# Side-chain changes in a minibinder against a Paenibacillus CdiI immunity protein

Target sequence: MEYKKKISLYKLDVEGELNVSPFEYLDTFAIRSELHRSRDQLKQCDLQLIQYCDQQLLNRIEEFYSYIAEIYSFNDSKKPLEEWWWHLDRVVAGELIVELDK

Starting binder sequence: MNSWEIIRAELIERFRDSPEIVEGIRSLIRELAENMPPPDDERAERILAELIEAFERRRRLRAAQ

The target is a CdiI immunity protein domain-containing protein from Paenibacillus, possibly a single domain of it. Its largely helical site includes a nonpolar patch at Phe23 and Leu26, an acidic cluster of Asp13, Glu24 and Asp27, and loop residues such as Tyr72 and Lys79. The 65-residue binder meets this surface with its second and third helices.

All structures and binding outcomes here are computed, not measured. Each trial changes the binder and is compared with the parent, the best design up to that point.

## Trial 1: p.Glu50Tyr

Glu50, in binder helix 3, hydrogen-bonds to target Ser21 and rests against Phe23. With tyrosine in its place, computed binding goes down sharply. The variant cannot be placed reliably on the target, so its contacts are unknown. The bulky, rigid ring may not fit beside target Phe23.

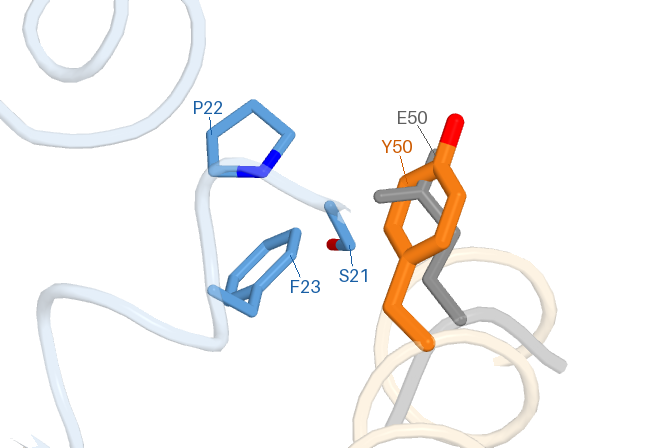
The p.Glu50Tyr change, with the old side chain in gray, the new one in orange, and target Ser21, Pro22 and Phe23 in blue. The close-ups each come from a single predicted structure, whose polar contacts are dashed; the text counts only contacts that most of the models share.

## Trial 2: p.Ala54Arg

Arginine replaces Ala54, a small helix 3 residue lying against target Glu24. Computed binding goes down steeply, and no dependable complex emerges. Although arginine could pair with the glutamate in principle, it is probably too long for this close approach. The starting design remains the parent.

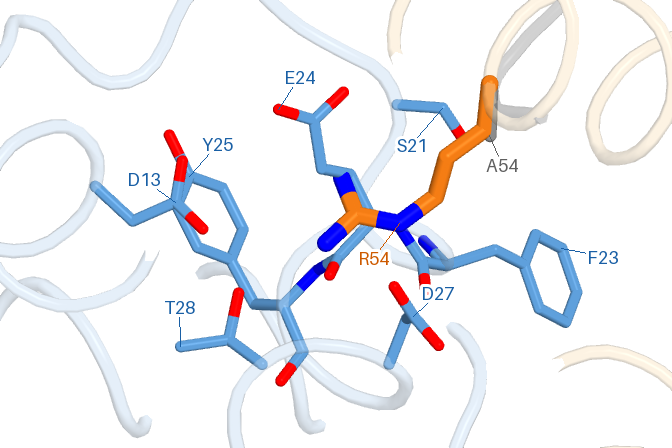
The p.Ala54Arg variant laid onto the parent's pose, near target Phe23, Glu24 and Asp27.

## Trial 3: p.Ala54Val

The same alanine next to target Glu24 now becomes valine. Computed binding goes up by a large margin, making this variant the parent. Val54 touches target Phe23 as well as Glu24, and binder Arg58 gains contact with target Leu9. A compact, branched side chain appears to fill space that alanine leaves empty.

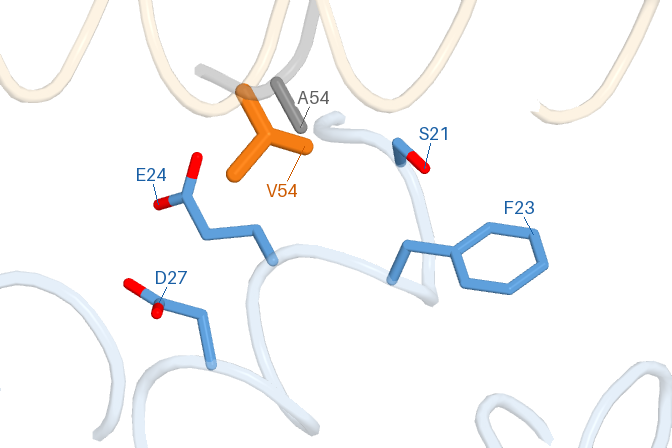
The p.Ala54Val change beside target Ser21, Phe23, Glu24 and Asp27.

## Trial 4: p.Arg58Phe

Arg58 in helix 3 forms salt bridges with target Asp13, Glu24 and Asp27, hydrogen-bonds to Thr28 and the Glu24 backbone, and touches Leu9. When it becomes phenylalanine, computed binding goes down sharply. The ring lies against target Leu9 and Asp27 but makes none of the polar contacts, which likely leaves the acidic cluster covered without a compensating charge.

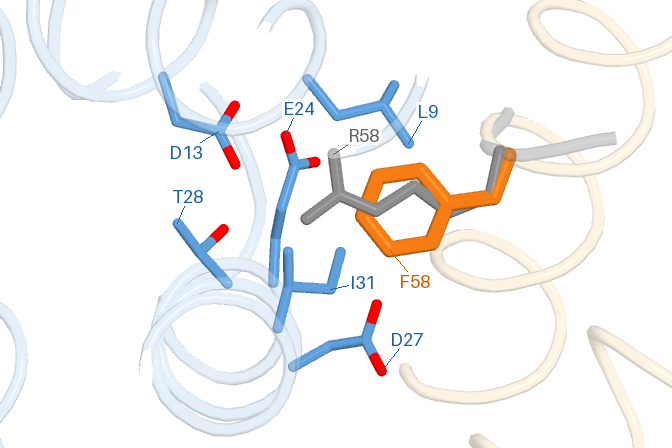
The p.Arg58Phe change among target Leu9, Asp13, Glu24, Asp27 and Thr28.

## Trial 5: p.Leu32Met and p.Val54Ser

Leu32 in helix 2 and Val54 in helix 3 both contact target Phe23, and Val54 also meets Glu24. They become methionine and serine, respectively. Computed binding goes down a long way, with no trustworthy placement of the binder. Poorer nonpolar packing around target Phe23 is a plausible cause, but the effects of the two changes cannot be separated.

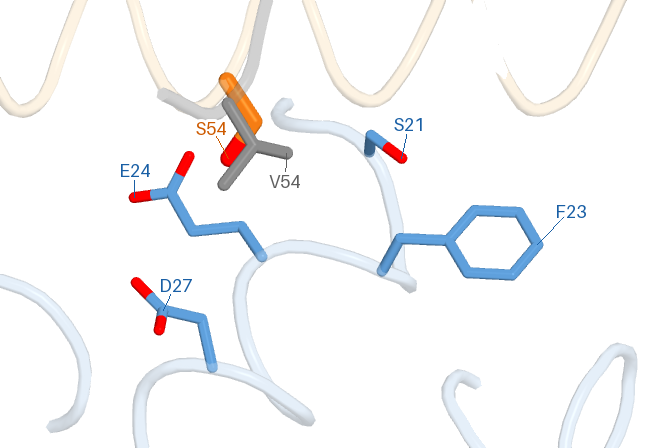
The p.Val54Ser change near target Phe23, Glu24 and Asp27.

## Trial 6: p.Glu31Asp and p.Asn35Ser

Both changes shorten helix 2 side chains. Glu31 forms a salt bridge with target Lys79 and touches Trp86, while Asn35 meets target Tyr72 and hydrogen-bonds to the Lys78 backbone. Computed binding goes down, and the pair is dropped. Asp31 keeps its predecessor's partners, whereas Ser35 hydrogen-bonds to target Tyr72 and loses the backbone link. Reduced reach at either position could be responsible.

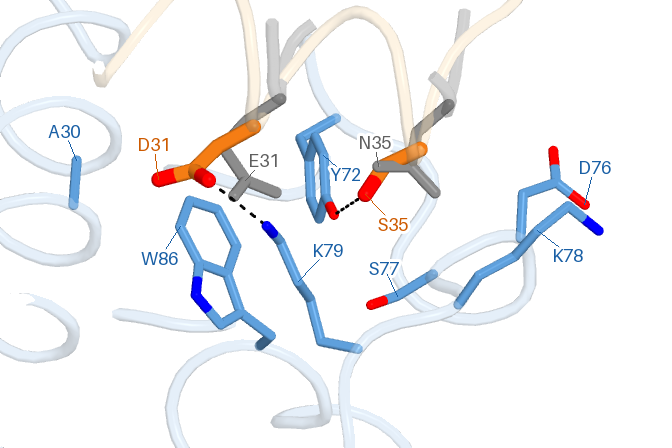
The p.Glu31Asp and p.Asn35Ser changes with target Tyr72, Lys78, Lys79 and Trp86.

## Trial 7: p.Leu61Phe

Phenylalanine replaces Leu61, which sits late in helix 3 against target Leu9 and Leu12. Computed binding is essentially unchanged, so leucine stays. The ring retains those contacts and also reaches target Ser8, suggesting that leucine already supplies the useful nonpolar surface.

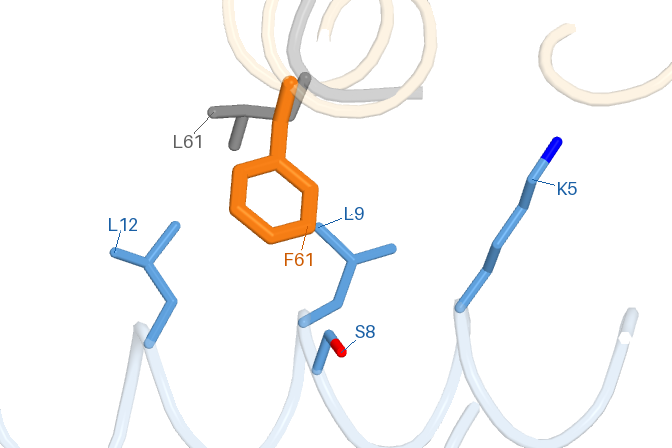
The p.Leu61Phe change alongside target Ser8, Leu9 and Leu12.

## Trial 8: p.Glu31Lys

This change reverses the charge of binder Glu31, which pairs with target Lys79 and leans on Trp86. Computed binding goes down steeply. The binder's position is too uncertain to assign contacts, but repulsion between the new lysine and target Lys79 is a reasonable explanation.

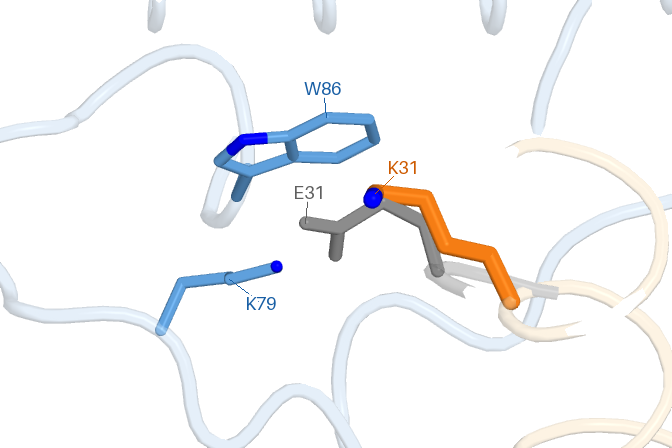
The p.Glu31Lys change next to target Lys79 and Trp86.

## Trial 9: p.Leu51Val and p.Arg62Tyr

In helix 3, valine replaces Leu51, a neighbor of target Phe23, and tyrosine replaces Arg62, which only grazes target Lys5 and Leu9. Computed binding goes up, and both changes join Val54 in the parent. Val51 still meets target Phe23, Tyr62 settles against target Lys5 and Leu9, and binder Glu50 adds packing with target Ser21. The ring's broader contact may explain the gain, although neither change is tested alone.

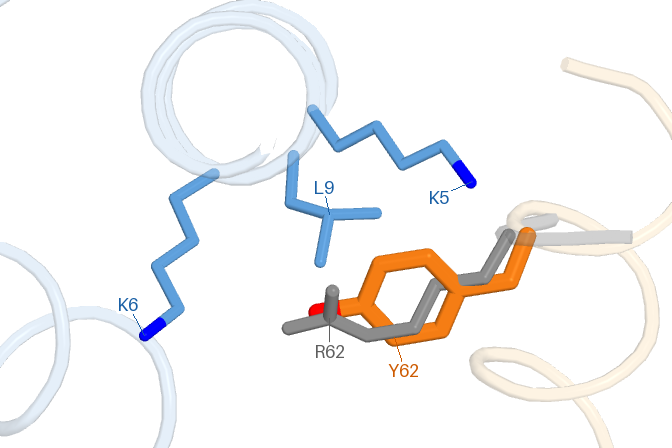
The p.Arg62Tyr change beside target Lys5, Lys6 and Leu9.

## Trial 10: p.Glu31Lys

Lysine is substituted at position 31 of the new parent, where glutamate still bridges to target Lys79 and touches Trp86. Once more, computed binding goes down sharply. This time the model shows Lys31 against target Trp86 and close to the positive charge of Lys79, supporting repulsion as the cause. Binder Glu50 also loses its packing with target Ser21.

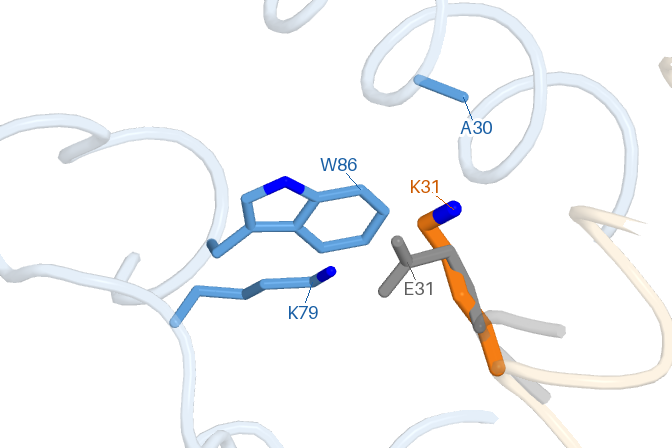
The p.Glu31Lys change with target Ala30, Lys79 and Trp86.

## Trial 11: p.Asn35Asp

In this parent, Asn35 of helix 2 lies against target Tyr72 and Ser73 and hydrogen-bonds to the Ser73 backbone. With the similarly sized aspartate, computed binding goes up, and the change is carried forward. Asp35 forms a salt bridge with target Lys79, hydrogen-bonds to Tyr72 and the Lys78 backbone, and touches Ser77. Its negative charge probably suits this lysine-bearing loop.

Elsewhere, binder Glu20 gains a salt bridge with target Lys5 and binder Leu28 reaches target Asp27, though binder Arg30 now sits near the like-charged target Arg37.

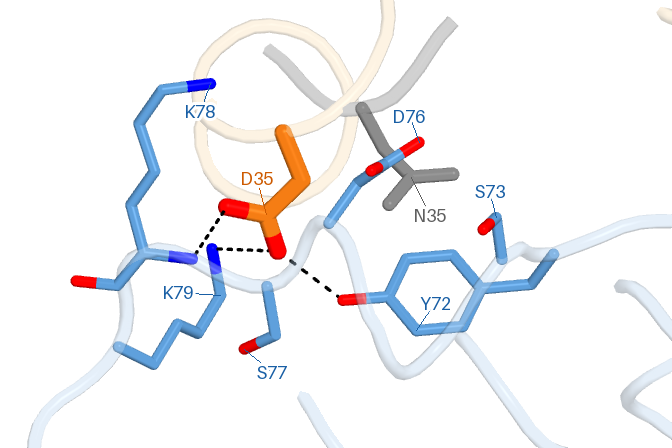
The p.Asn35Asp change among target Tyr72, Ser73, Ser77, Lys78 and Lys79.

## Trial 12: p.Glu50Ala and p.Val51Leu

Glu50 is trimmed to alanine and Val51 returns to leucine. Both old residues contact target Phe23, and Glu50 also hydrogen-bonds to target Ser21. Computed binding holds about level, and the parent is retained. Both new residues meet target Phe23, but the Ser21 bond is gone. Unless the changes offset each other, neither that bond nor the choice between valine and leucine matters much.

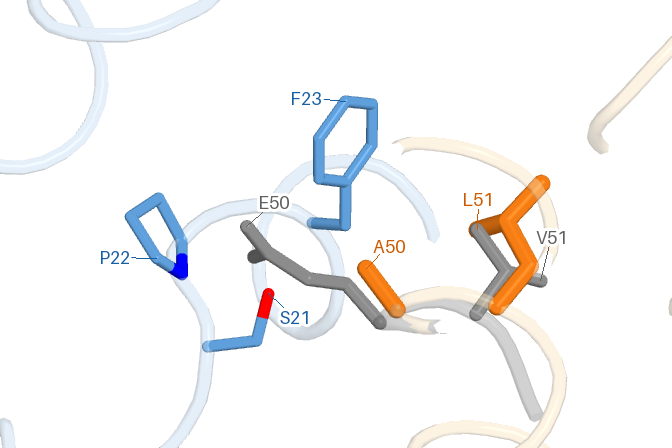
The p.Glu50Ala and p.Val51Leu changes near target Ser21, Pro22 and Phe23.

## Trial 13: p.Glu50Trp and p.Arg58Tyr

Tryptophan replaces Glu50 beside target Ser21 and Phe23, while tyrosine replaces Arg58 at the target's acidic cluster. Computed binding goes down by a wide margin. Trp50 touches target Phe23 and Ile71. Tyr58 lies against target Leu9, Glu24 and Asp27 and hydrogen-bonds to Asp27, but forms no salt bridges. Trial 4 suggests that losing the arginine could suffice, though bulk at position 50 may contribute.

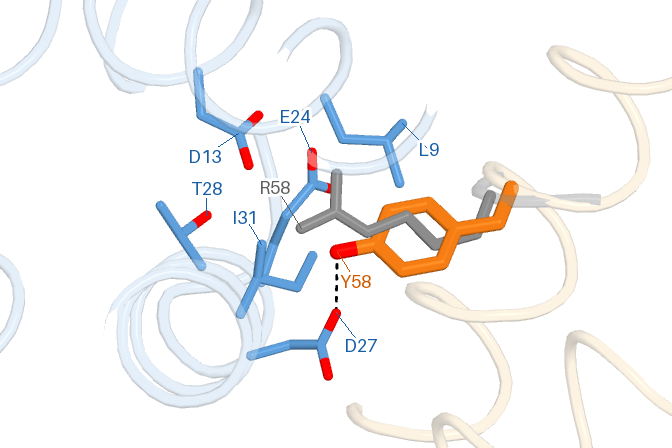
The p.Arg58Tyr change with target Leu9, Asp13, Glu24 and Asp27.

## Trial 14: p.Glu50Ile

Here Glu50, the partner of target Ser21 and Phe23, alone becomes isoleucine. Computed binding barely moves, and glutamate stays. Ile50 keeps only the contact with target Phe23, and binder Arg43 loses its hydrogen bond to the target Ile71 backbone. The bond to target Ser21 again looks dispensable, which points to ring size or shape as the problem in trial 1.

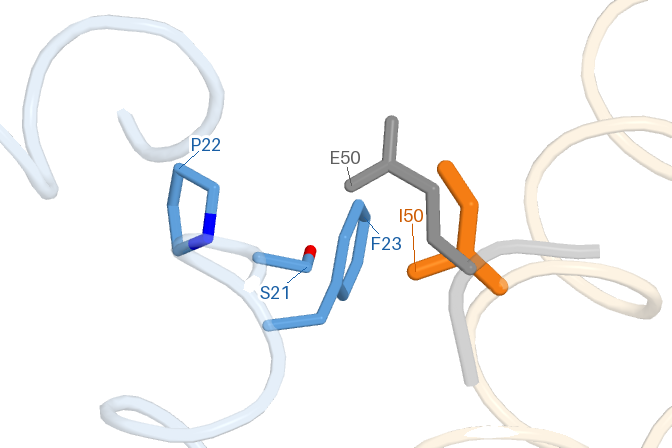
The p.Glu50Ile change beside target Ser21, Pro22 and Phe23.

## Trial 15: p.Glu20Val

Glu20, early in helix 2, touches target Met1 and forms a salt bridge with Lys5. Substituting valine leaves computed binding about the same, and the change is not kept. Val20 has no consistent partner on the target. The ion pair may be worth little because water competes for both charges.

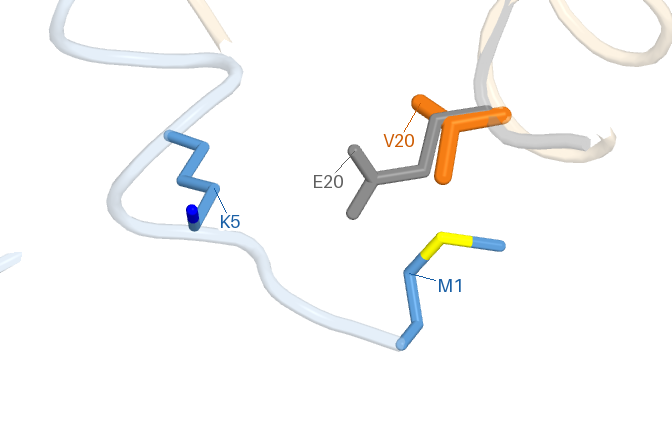
The p.Glu20Val change near target Met1 and Lys5.

## Trial 16: p.Ser27Gln and p.Glu31Tyr

In helix 2, Ser27 becomes glutamine and Glu31 becomes tyrosine. The serine only brushes target Ala30, while the glutamate contacts target Ala30 and Trp86 and forms salt bridges with Arg37 and Lys79. Computed binding shows no clear shift, so the parent stands.

Gln27 hydrogen-bonds to target Arg37 and the Ala30 backbone. Tyr31 preserves the packing and also hydrogen-bonds to target Arg37. These bonds may offset the salt bridges lost at position 31 and those lost from binder Glu20 and Glu23 to target Lys5 and Lys6.

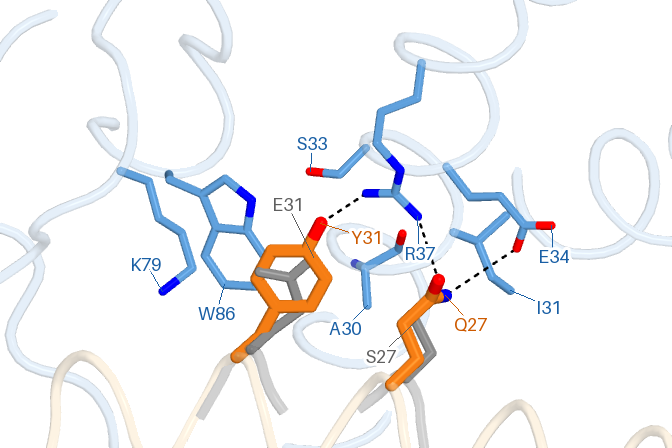
The p.Ser27Gln and p.Glu31Tyr changes among target Ala30, Arg37, Lys79 and Trp86.

## Trial 17: p.Gln65Glu

The binder's C-terminal Gln65 makes only glancing contact with target Lys5 and Ser8. With glutamate there, computed binding remains about level, and glutamine is retained. Glu65 merely skims target Lys5, perhaps because the chain end is too mobile to hold a salt bridge.

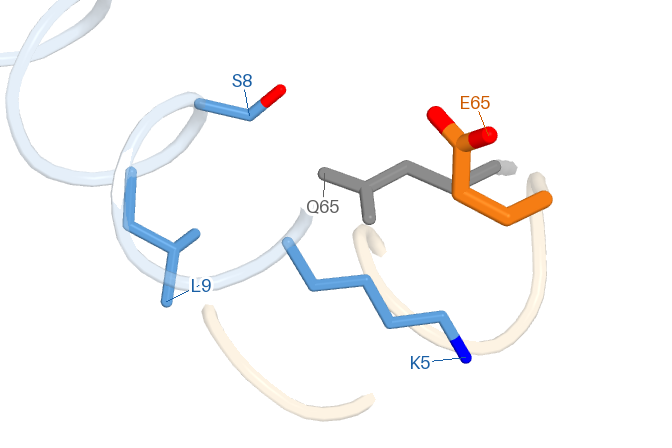
The p.Gln65Glu change with target Lys5, Ser8 and Leu9.

## Trial 18: p.Arg57Lys

Lysine replaces Arg57 of helix 3, which rests on target Val20 and pairs with Glu24. Computed binding is roughly unchanged, and the parent stays. Lys57 keeps the salt bridge and shifts its packing to target Glu24, while binder Arg58 loses its own packing there. Either positive side chain seems adequate.

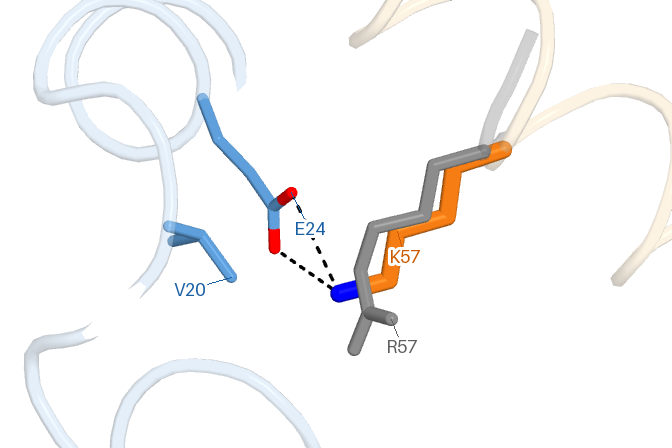
The p.Arg57Lys change next to target Val20 and Glu24.

## Trial 19: p.Leu28Phe

Leu28 in helix 2, which contacts target Leu26 and Asp27, becomes phenylalanine. Computed binding stays much the same, and the change is not adopted. The ring additionally reaches target Phe23, but binder Arg43 loses its bond to the target Ile71 backbone and binder Arg57 leaves target Val20. The gain and losses may cancel.

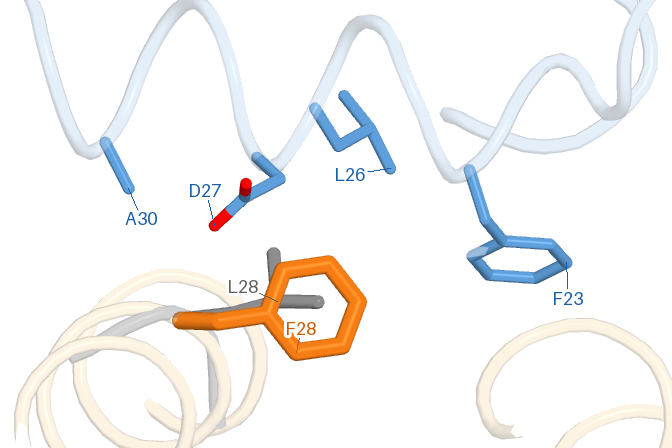
The p.Leu28Phe change among target Phe23, Leu26, Asp27 and Ala30.

## The resulting design

The best design in the series is the variant from trial 11, carrying p.Asn35Asp, p.Leu51Val, p.Ala54Val and p.Arg62Tyr. Its computed binding is far above that of the start, and its interface is predicted with confidence.

Final binder sequence: MNSWEIIRAELIERFRDSPEIVEGIRSLIRELAEDMPPPDDERAERILAEVIEVFERRRRLYAAQ

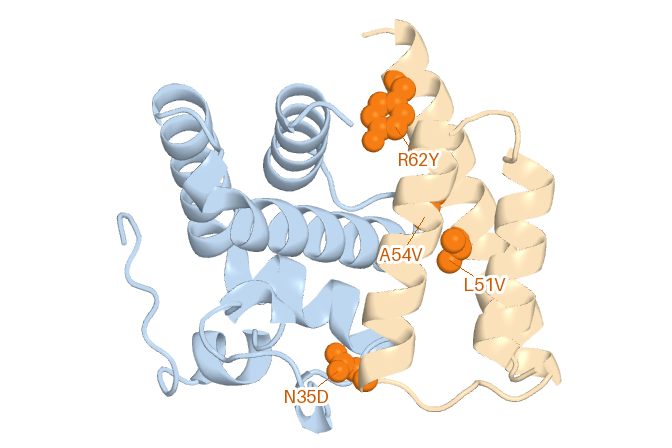
The whole final complex, with the target in pale blue, the binder in pale orange and the side chains that differ from the start as orange spheres.

## What the predictions favor for this target

Around target Phe23, the predictions favor close nonpolar packing, supplied by binder Leu32, Ile47, Val51 and Val54. Size matters at position 54, where valine does far better than alanine and arginine does far worse. Position 50 accepts glutamate, isoleucine and apparently alanine, but large aromatic rings are best avoided there.

The charged regions call for complementary partners. Binder Arg58 should be kept opposite target Asp13, Glu24 and Asp27, where an aromatic ring is a poor substitute, while position 57 can be arginine or lysine. Near target Lys79, the predictions favor aspartate at binder position 35 and strongly disfavor lysine at 31. Glutamate suits position 31, and tyrosine is tolerated alongside Gln27, but shortening positions 31 and 35 together lowers computed binding.

Near target Leu9, leucine or phenylalanine serves at binder position 61, and Tyr62 is favored in combination with Val51. The changes tried at binder positions 20, 28 and 65 make little predicted difference, so the priorities are a snug fit at target Phe23 and matching charge at the acidic cluster and the Lys79 loop.